The target is the cyanophage baseplate Pam3 plug gp18 domain-containing protein.

Target sequence: MQSKKRLDGERMEAIKFNDANDIVTKVVLDNVQYRIRLTWNAVGEFWTLHLWDNDKKPLCCNLKIVPNFPLLMNHHRPGIPSGELIVLTDLEKITRSSFSNGAASLIYVTEAEFYGETV

Starting minibinder sequence: SKNLSEAEKVERYRDVLERMREERGDSFLNFLKNMVNLGSDEPLSEEEILRKAAKKPWASSFMENMAEQLDSQQ

Predicted starting complex, target first:
């Protein structure tokens, strides 16, 4: 599934996911194609995020989704997008249905947008 | 419901903003503006941005999380 939301000026892209316990979607981050997998852990009642490159090589695995927090902040290295993945929600806890019912949204914020310009 | 008033949140978030400004200039303020005023280039003052963030639960949560992250980096 392709997620694209662009207007004049700076806009964060919102990534949409189907209603399932284990979801993989292709995304474009910083003009590079990646794959994002979301997996619901029913025992712990949380989502995990996995990031793969376009060749399905794992880049970052088992990132527990903490809502309203930059998920990649402690994982930056070559091959990982330089910006941030953030799950935005007004809820105190995201649930199994939070992505499908729109209560939570995954966005990507570029390095320039979050950390400031590099050039 | 929360225990802090909007004004108390704004004061707390202003401290976070100033700490970010010392490290990264105004990029974080611009990010926050875009998030609370999604899709708009409307000019907002710093106080208006912080007031909007204090009214949005996700933004309040985000600002608190950033404060904790900044404390761990000092």
């Amino acid at each position: 599934m392709q997620s694209k939301k662009r207007l004049d000026g700076e806009r964060m892209e919102a990534i949409k996911f189907n209603d399932a316990n284990d979801i993989v979607t292709k995304v474009v981050l910083d003009n590079v194609q990646y794959r994002i997998r979301l997996t619901w852990n029913a025992v712990g009642e949380f989502w995990t995020l996995h990031l793969w490159d376009n060749d399905k090589k794992p880049l970052c695995c088992n990132l527990k989704i903490v809502p309203n927090f930059p998920l990649l902040m402690n994982h930056h290295r070559p091959g990982i997008p330089s910006g941030e993945l953030i799950v935005l929600t007004d809820l105190e806890k995201i649930t199994r249905s939070s992505f499908s019912n729109g209560a939570a949204s995954l966005i990507y914020v570029t390095e320039a947008e979050f950390y400031g310009e590099t050039v | 419901s929360k225990n802090l008033s909007e004004a108390e949140k704004v004061e707390r978030y202003r401290d976070v903003l100033e700490r970010m400004r010392e490290e990264r200039g105004d990029s974080f303020l611009n990010f926050l503006k875009n998030m609370v005023n999604l899709g708009s280039d409307e000019p907002l003052s710093e106080e208006e941005i912080l007031r909007k963030a204090a009214k949005k639960p996700w933004a309040s949560s985000f600002m608190e999380n950033m404060a904790e992250q900044l404390d761990s980096q000092q």

All structures and binding changes described here come from a computational model, and none has been measured.

## Step 1: Arg24

Changing binder arginine 24 to glutamate, in helix 1, is predicted to be deleterious. Arg24 rests against target Tyr115 and hydrogen-bonds to its backbone. Glutamate is shorter and cannot donate such a bond, which may explain why the model finds no reliable placement for this variant.

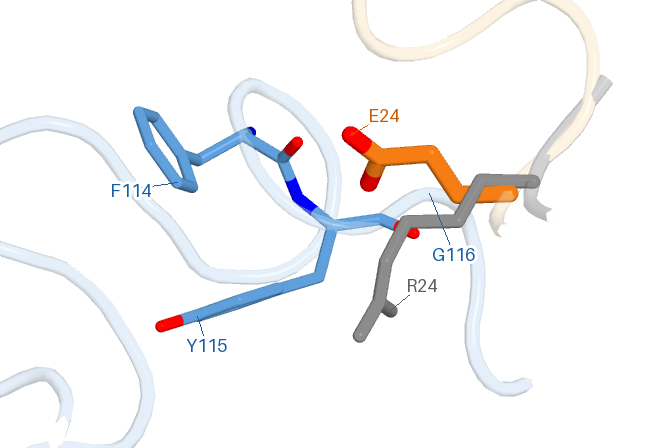
Arginine 24 (gray) to glutamate (orange), overlaid on the earlier pose, with target Phe114, Tyr115 and Gly116 in blue. The close-ups each come from a single predicted structure, whose polar contacts are dashed; the text goes by what most predictions agree on, which may be fewer bonds.

## Step 2: Arg24 again

Arginine 24 to leucine ranks worse than the baseline, still the starting design, and its binding position is uncertain. Leucine offers target Tyr115 a nonpolar surface but no side-chain hydrogen bond, so arginine's reach or polar tip may matter here.

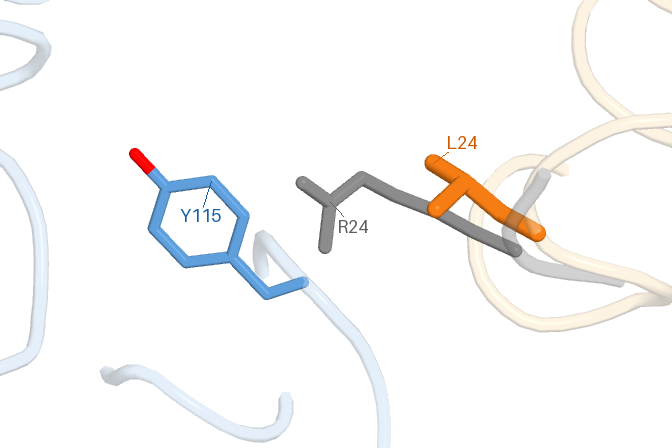
Arginine 24 to leucine, beside target Tyr115.

## Step 3: Gly39 and Pro57

Together, glycine 39 to tryptophan and proline 57 to arginine come out behind in the prediction. Gly39, in a loop, only grazes target Arg11, while Pro57 in helix 4 leans on target Asp90. Replacing glycine and proline could alter the backbone's preferred shape, but there is no dependable complex to inspect.

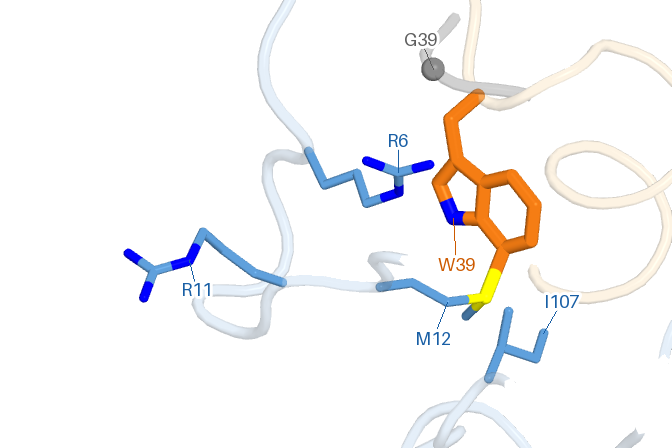
Glycine 39 to tryptophan, with target Arg6, Arg11, Met12 and Ile107.

## Step 4: Asn34

Asparagine 34 to phenylalanine, in helix 2, is computed to be unfavorable. Asn34 has no consistent partner on the target, and the variant cannot be placed with confidence, so the contacts leave this result unexplained.

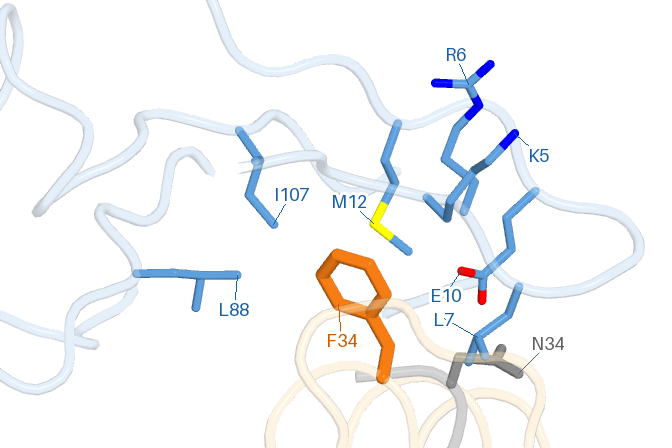
Asparagine 34 to phenylalanine, with target residues including Leu7, Met12 and Leu88.

## Step 5: Leu38 and Phe62

With leucine 38 to phenylalanine and phenylalanine 62 to methionine, the design is less likely to bind, by the model. Loop residue Leu38 just brushes target Arg11, whereas Phe62 in helix 4 sits against target Asn68, Pro70 and Phe114. Trading that rigid ring for a flexible chain is a plausible cost, though the new pose is uncertain and either change could be responsible.

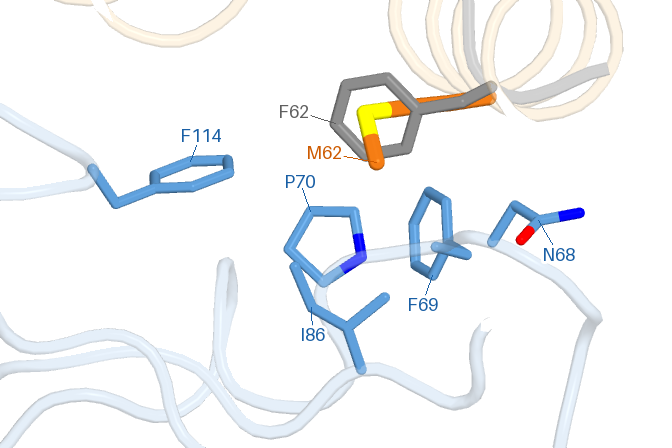
Phenylalanine 62 to methionine, among target Asn68, Phe69, Pro70, Ile86 and Phe114.

## Step 6: Ser27 and Ser61

The pair serine 27 to alanine and serine 61 to glutamine ranks far better, and both enter the baseline. In helix 2, Ala27 lightly touches target residues Glu113 to Gly116, as serine does, and now Ala112 too. In helix 4, Gln61 preserves serine's hydrogen bond and packing with target Asn68. Elsewhere, binder Arg24 gains a hydrogen bond to the backbone of target Gly116, and binder Met35 leaves target Met12.

These small shifts hardly explain so large a gain. Alanine and glutamine both suit helices better than serine and may steady the binding face, but neither can be credited alone.

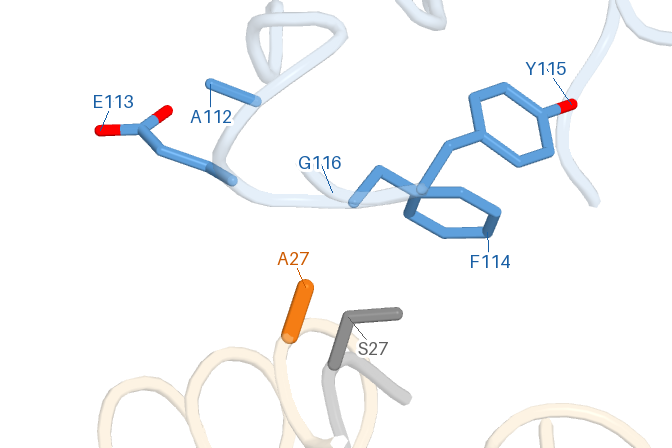
Serine 27 to alanine, alongside target Ala112 through Gly116.

## Step 7: Gln69

Glutamine 69 to tyrosine, in helix 4, is predicted to be beneficial and is carried forward. Glutamine lies against target Phe69 only; tyrosine also reaches target Met73 and Asn74, hydrogen-bonding to the latter. A broad ring with a polar tip seems well suited to this partly nonpolar, partly polar patch.

Binder Gln61 adds a hydrogen bond to the backbone of target Leu91, binder Phe62 meets target Ile86, and binder Met35 returns to target Met12. Binder Arg24, however, loses its bond to target Gly116 and a salt bridge with target Glu111.

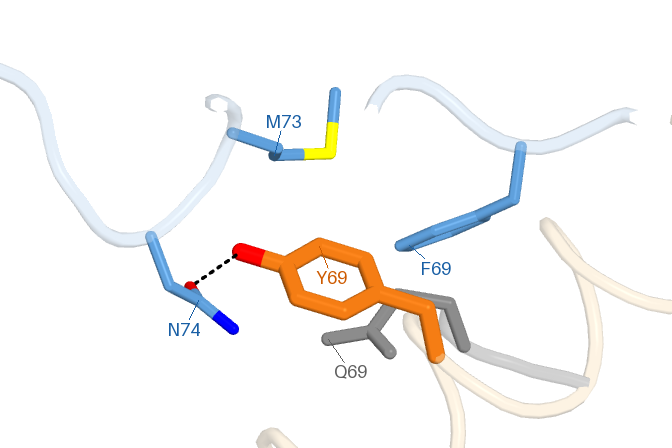
Glutamine 69 to tyrosine, with target Phe69, Met73 and Asn74.

## Step 8: Pro57 and Phe62

Combining proline 57 to tryptophan with phenylalanine 62 to valine ranks far worse than the new baseline. There, Pro57 touches target Asp90, and Phe62 spans target Asn68, Phe69, Pro70, Ile86 and Phe114. Valine is probably too small for that space, although without a trustworthy pose or a separate test, tryptophan may share the blame.

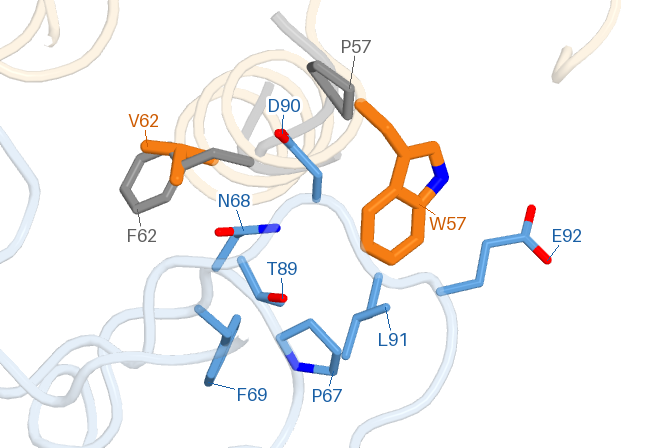
Phenylalanine 62 to valine and proline 57 to tryptophan, with target Pro67 to Phe69 and Thr89 to Glu92.

## Step 9: Met35 and Pro57

Methionine 35 to tyrosine plus proline 57 to aspartate comes out far behind in the prediction. In helix 2, Tyr35 keeps methionine's contact with target Leu88 but misses Met12. Asp57 scarcely reaches target Asp90, where proline sits snugly. The two aspartates may repel each other, though this step cannot separate that from the effect of tyrosine's bulk.

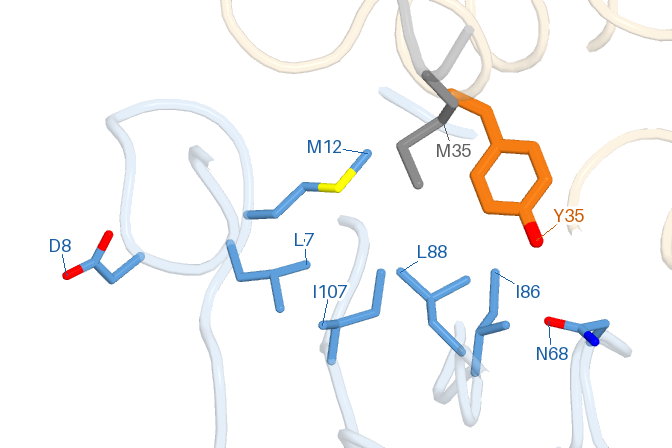
Methionine 35 to tyrosine, with target residues including Met12, Leu88 and Ile107.

## Step 10: Gly39 and Gln61

Changing glycine 39 to aspartate and glutamine 61 to phenylalanine is computed to be strongly unfavorable. Gly39 merely skims target Leu7, but Gln61 hydrogen-bonds to target Asn68 and the Leu91 backbone. A phenylalanine side chain can make neither bond, a likely cost, though the variant's placement is unresolved and the loop change may contribute.

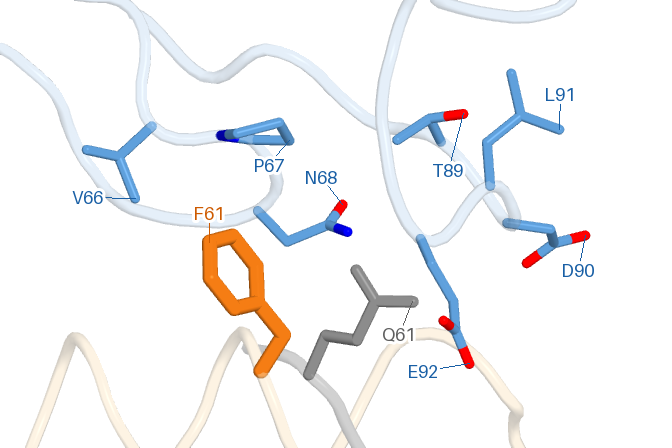
Glutamine 61 to phenylalanine, overlaid on the earlier pose, with target residues including Asn68 and Leu91.

## Step 11: Phe28

Phenylalanine 28 to histidine, in helix 2, ranks worse. Histidine stays against target Phe114 and even adds a hydrogen bond to its backbone, but binder Phe62 loses target Phe69, Pro70 and Ile86. The new polar bond apparently does not repay the lost nonpolar packing.

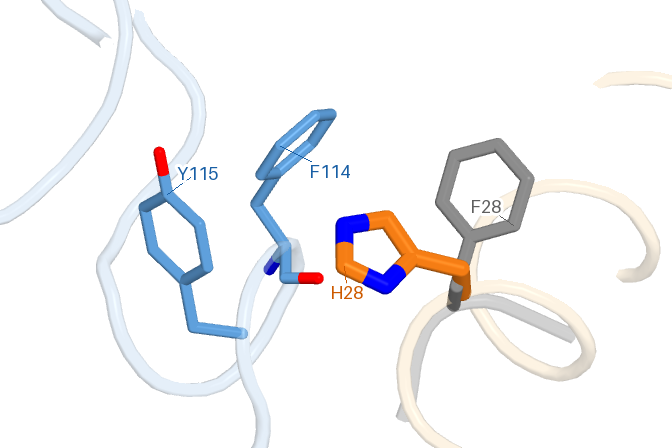
Phenylalanine 28 to histidine, beside target Phe114 and Tyr115.

## Step 12: Phe28 and Met35

By the model, phenylalanine 28 to arginine with methionine 35 to histidine makes binding less likely. Position 28 shifts from target Phe114 to Gly116, and His35 keeps target Met12 but loses Leu88. Among other shifts, binder Asn34 gains a hydrogen bond to target Glu113 while binder Gln61 loses its bond to target Leu91. Giving up the ring against Phe114 may matter, but the two changes are confounded.

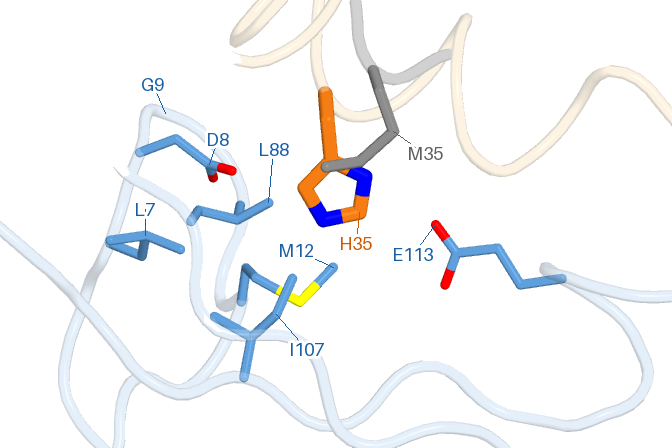
Methionine 35 to histidine, with target residues including Met12, Leu88 and Glu113.

## Step 13: Asn65

Asparagine 65 to isoleucine, in helix 4, is predicted to be highly deleterious. Asn65 hydrogen-bonds to the backbone of target Pro67 and Asn68 and rests on Phe69. Isoleucine's hydrocarbon side chain would leave those backbone groups without their partner, which may be why no convincing complex emerges.

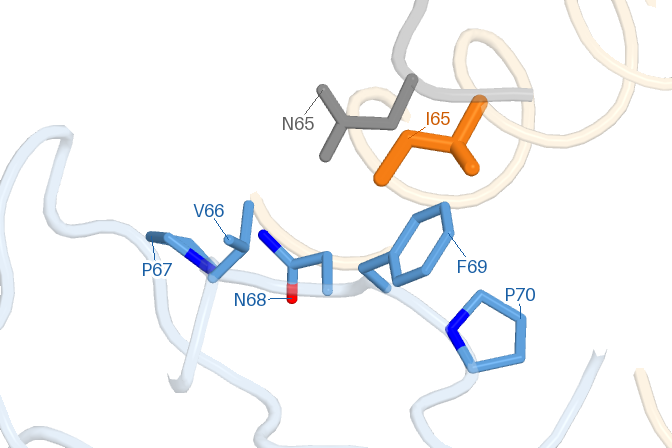
Asparagine 65 to isoleucine, with target Val66 through Pro70.

## Step 14: Trp58

Tryptophan 58 to tyrosine, in helix 4, ranks about the same, so the baseline keeps tryptophan. The side chain's contact moves from target Leu88 to Thr89, while its backbone still hydrogen-bonds to target Asp90. Elsewhere, binder Met20 gains target Phe114 and Tyr115, and binder Arg24 regains its salt bridge to target Glu111, perhaps offsetting contacts lost by binder Ala27, Gln61 and Phe62.

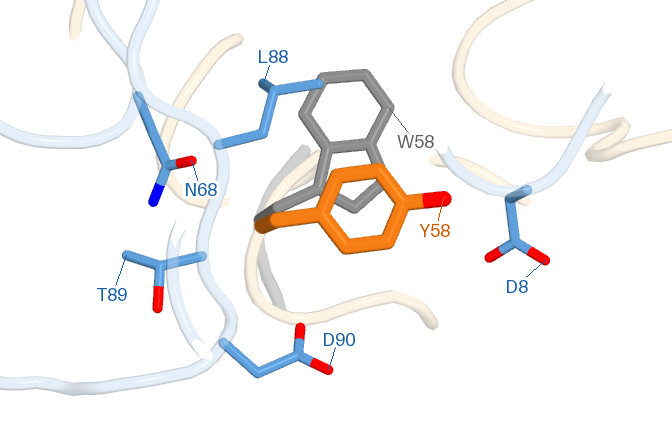
Tryptophan 58 to tyrosine, with target residues including Leu88, Thr89 and Asp90.

## Step 15: Met35

The prediction for methionine 35 to lysine is neutral, and the change is not kept. Methionine nestles against target Met12 and Leu88, whereas lysine only brushes target Met12 and Ile107. That packing seems dispensable, or else is offset by binder Met20 and Arg24, which gain the same contacts as in step 14.

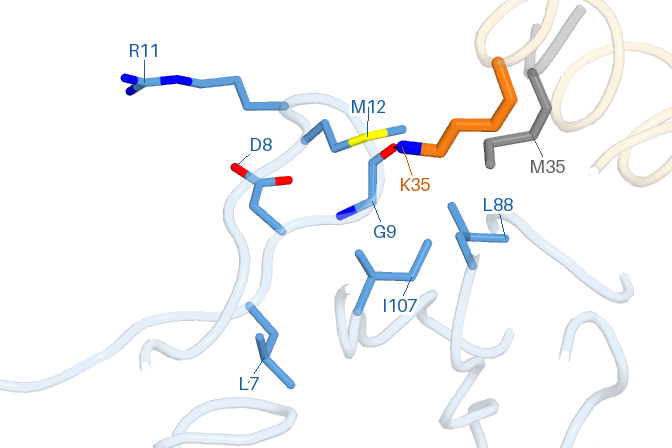
Methionine 35 to lysine, with target residues including Met12, Leu88 and Ile107.

## Step 16: Trp58 again

Tryptophan 58 to threonine comes out behind in the prediction. Threonine still touches target Leu88 and hydrogen-bonds to the Thr89 backbone, but the bond from its own backbone to target Asp90 is gone, and binder Met35 loses target Met12. This small, branched residue may seat the helix differently against the target loop.

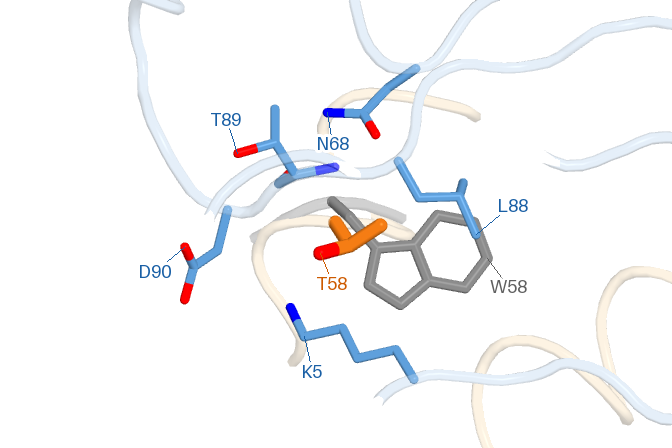
Tryptophan 58 to threonine, with target residues including Leu88, Thr89 and Asp90.

## Step 17: Phe62 and Tyr69

Phenylalanine 62 to tyrosine together with tyrosine 69 to threonine ranks far worse. The first would put a hydroxyl into largely nonpolar surroundings near target Pro70, Ile86 and Phe114; the second removes the ring that reaches target Met73 and Asn74. Either could hurt, and the modelled complex is too uncertain to tell which.

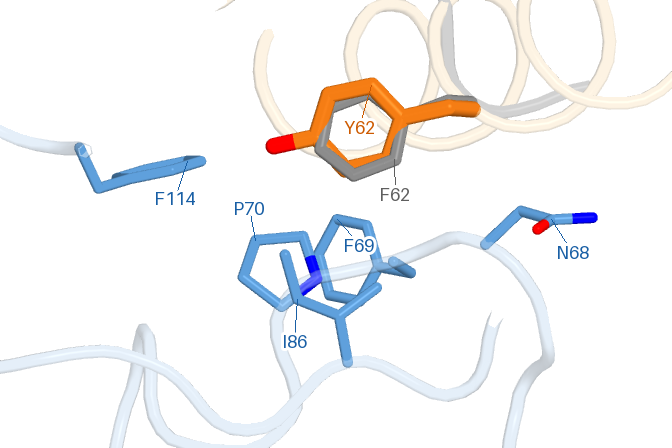
Phenylalanine 62 to tyrosine, overlaid on the earlier pose, with target Asn68, Phe69, Pro70, Ile86 and Phe114.

## Step 18: Trp58 revisited

Tryptophan 58 to arginine is predicted to be neutral, leaving the baseline unchanged. Arginine trades target Leu88 for Thr89 and Asp90, retaining the backbone hydrogen bond to Asp90 and adding a salt bridge with it. Binder Met20 and Arg24 gain contacts, while Ala27, Met35 and Phe62 lose some. Both tolerated replacements at position 58 keep the backbone bond, suggesting that it matters more than touching Leu88.

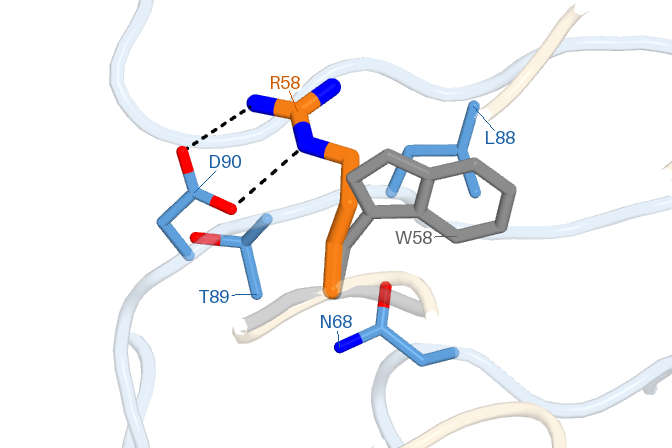
Tryptophan 58 to arginine, with target Asn68, Leu88, Thr89 and Asp90.

## What the predictions favor

The best design comes from step 7 and ranks far better than the start. It carries serine 27 to alanine, serine 61 to glutamine and glutamine 69 to tyrosine.

Final sequence: SKNLSEAEKVERYRDVLERMREERGDAFLNFLKNMVNLGSDEPLSEEEILRKAAKKPWASQFMENMAEYLDSQQ

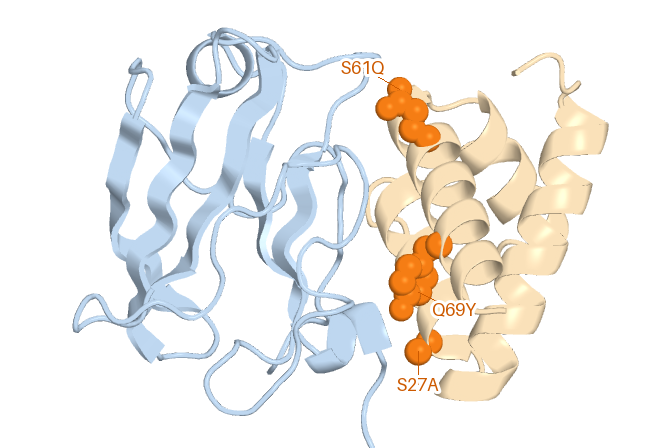
The final complex, with the target pale blue, the binder pale orange and the changed side chains as orange spheres.

The predictions favor a binder whose helix 4 meets the target's Pro67 to Asn74 stretch with both rings and hydrogen bonds. On the binder, that means phenylalanine at 62 and methionine at 66 for nonpolar packing, asparagine at 65 for the target backbone, and tyrosine at 69 to reach target Asn74. Glutamine at 61 and alanine at 27 are favored as a pair. Binder Arg24, Phe28 and Phe31 cover a second patch around target Phe114 and Tyr115, although positions 31 and 66 are untested.

Binder position 35 tolerates lysine, and position 58 accepts tyrosine or arginine, both of which keep the backbone bond to target Asp90. The model disfavors glutamate or leucine at 24, histidine at 28, phenylalanine at 34, threonine at 58 and especially isoleucine at 65. Replacing Gly39, Pro57, Gln61 or Phe62 also looks risky, though that evidence comes only from paired changes.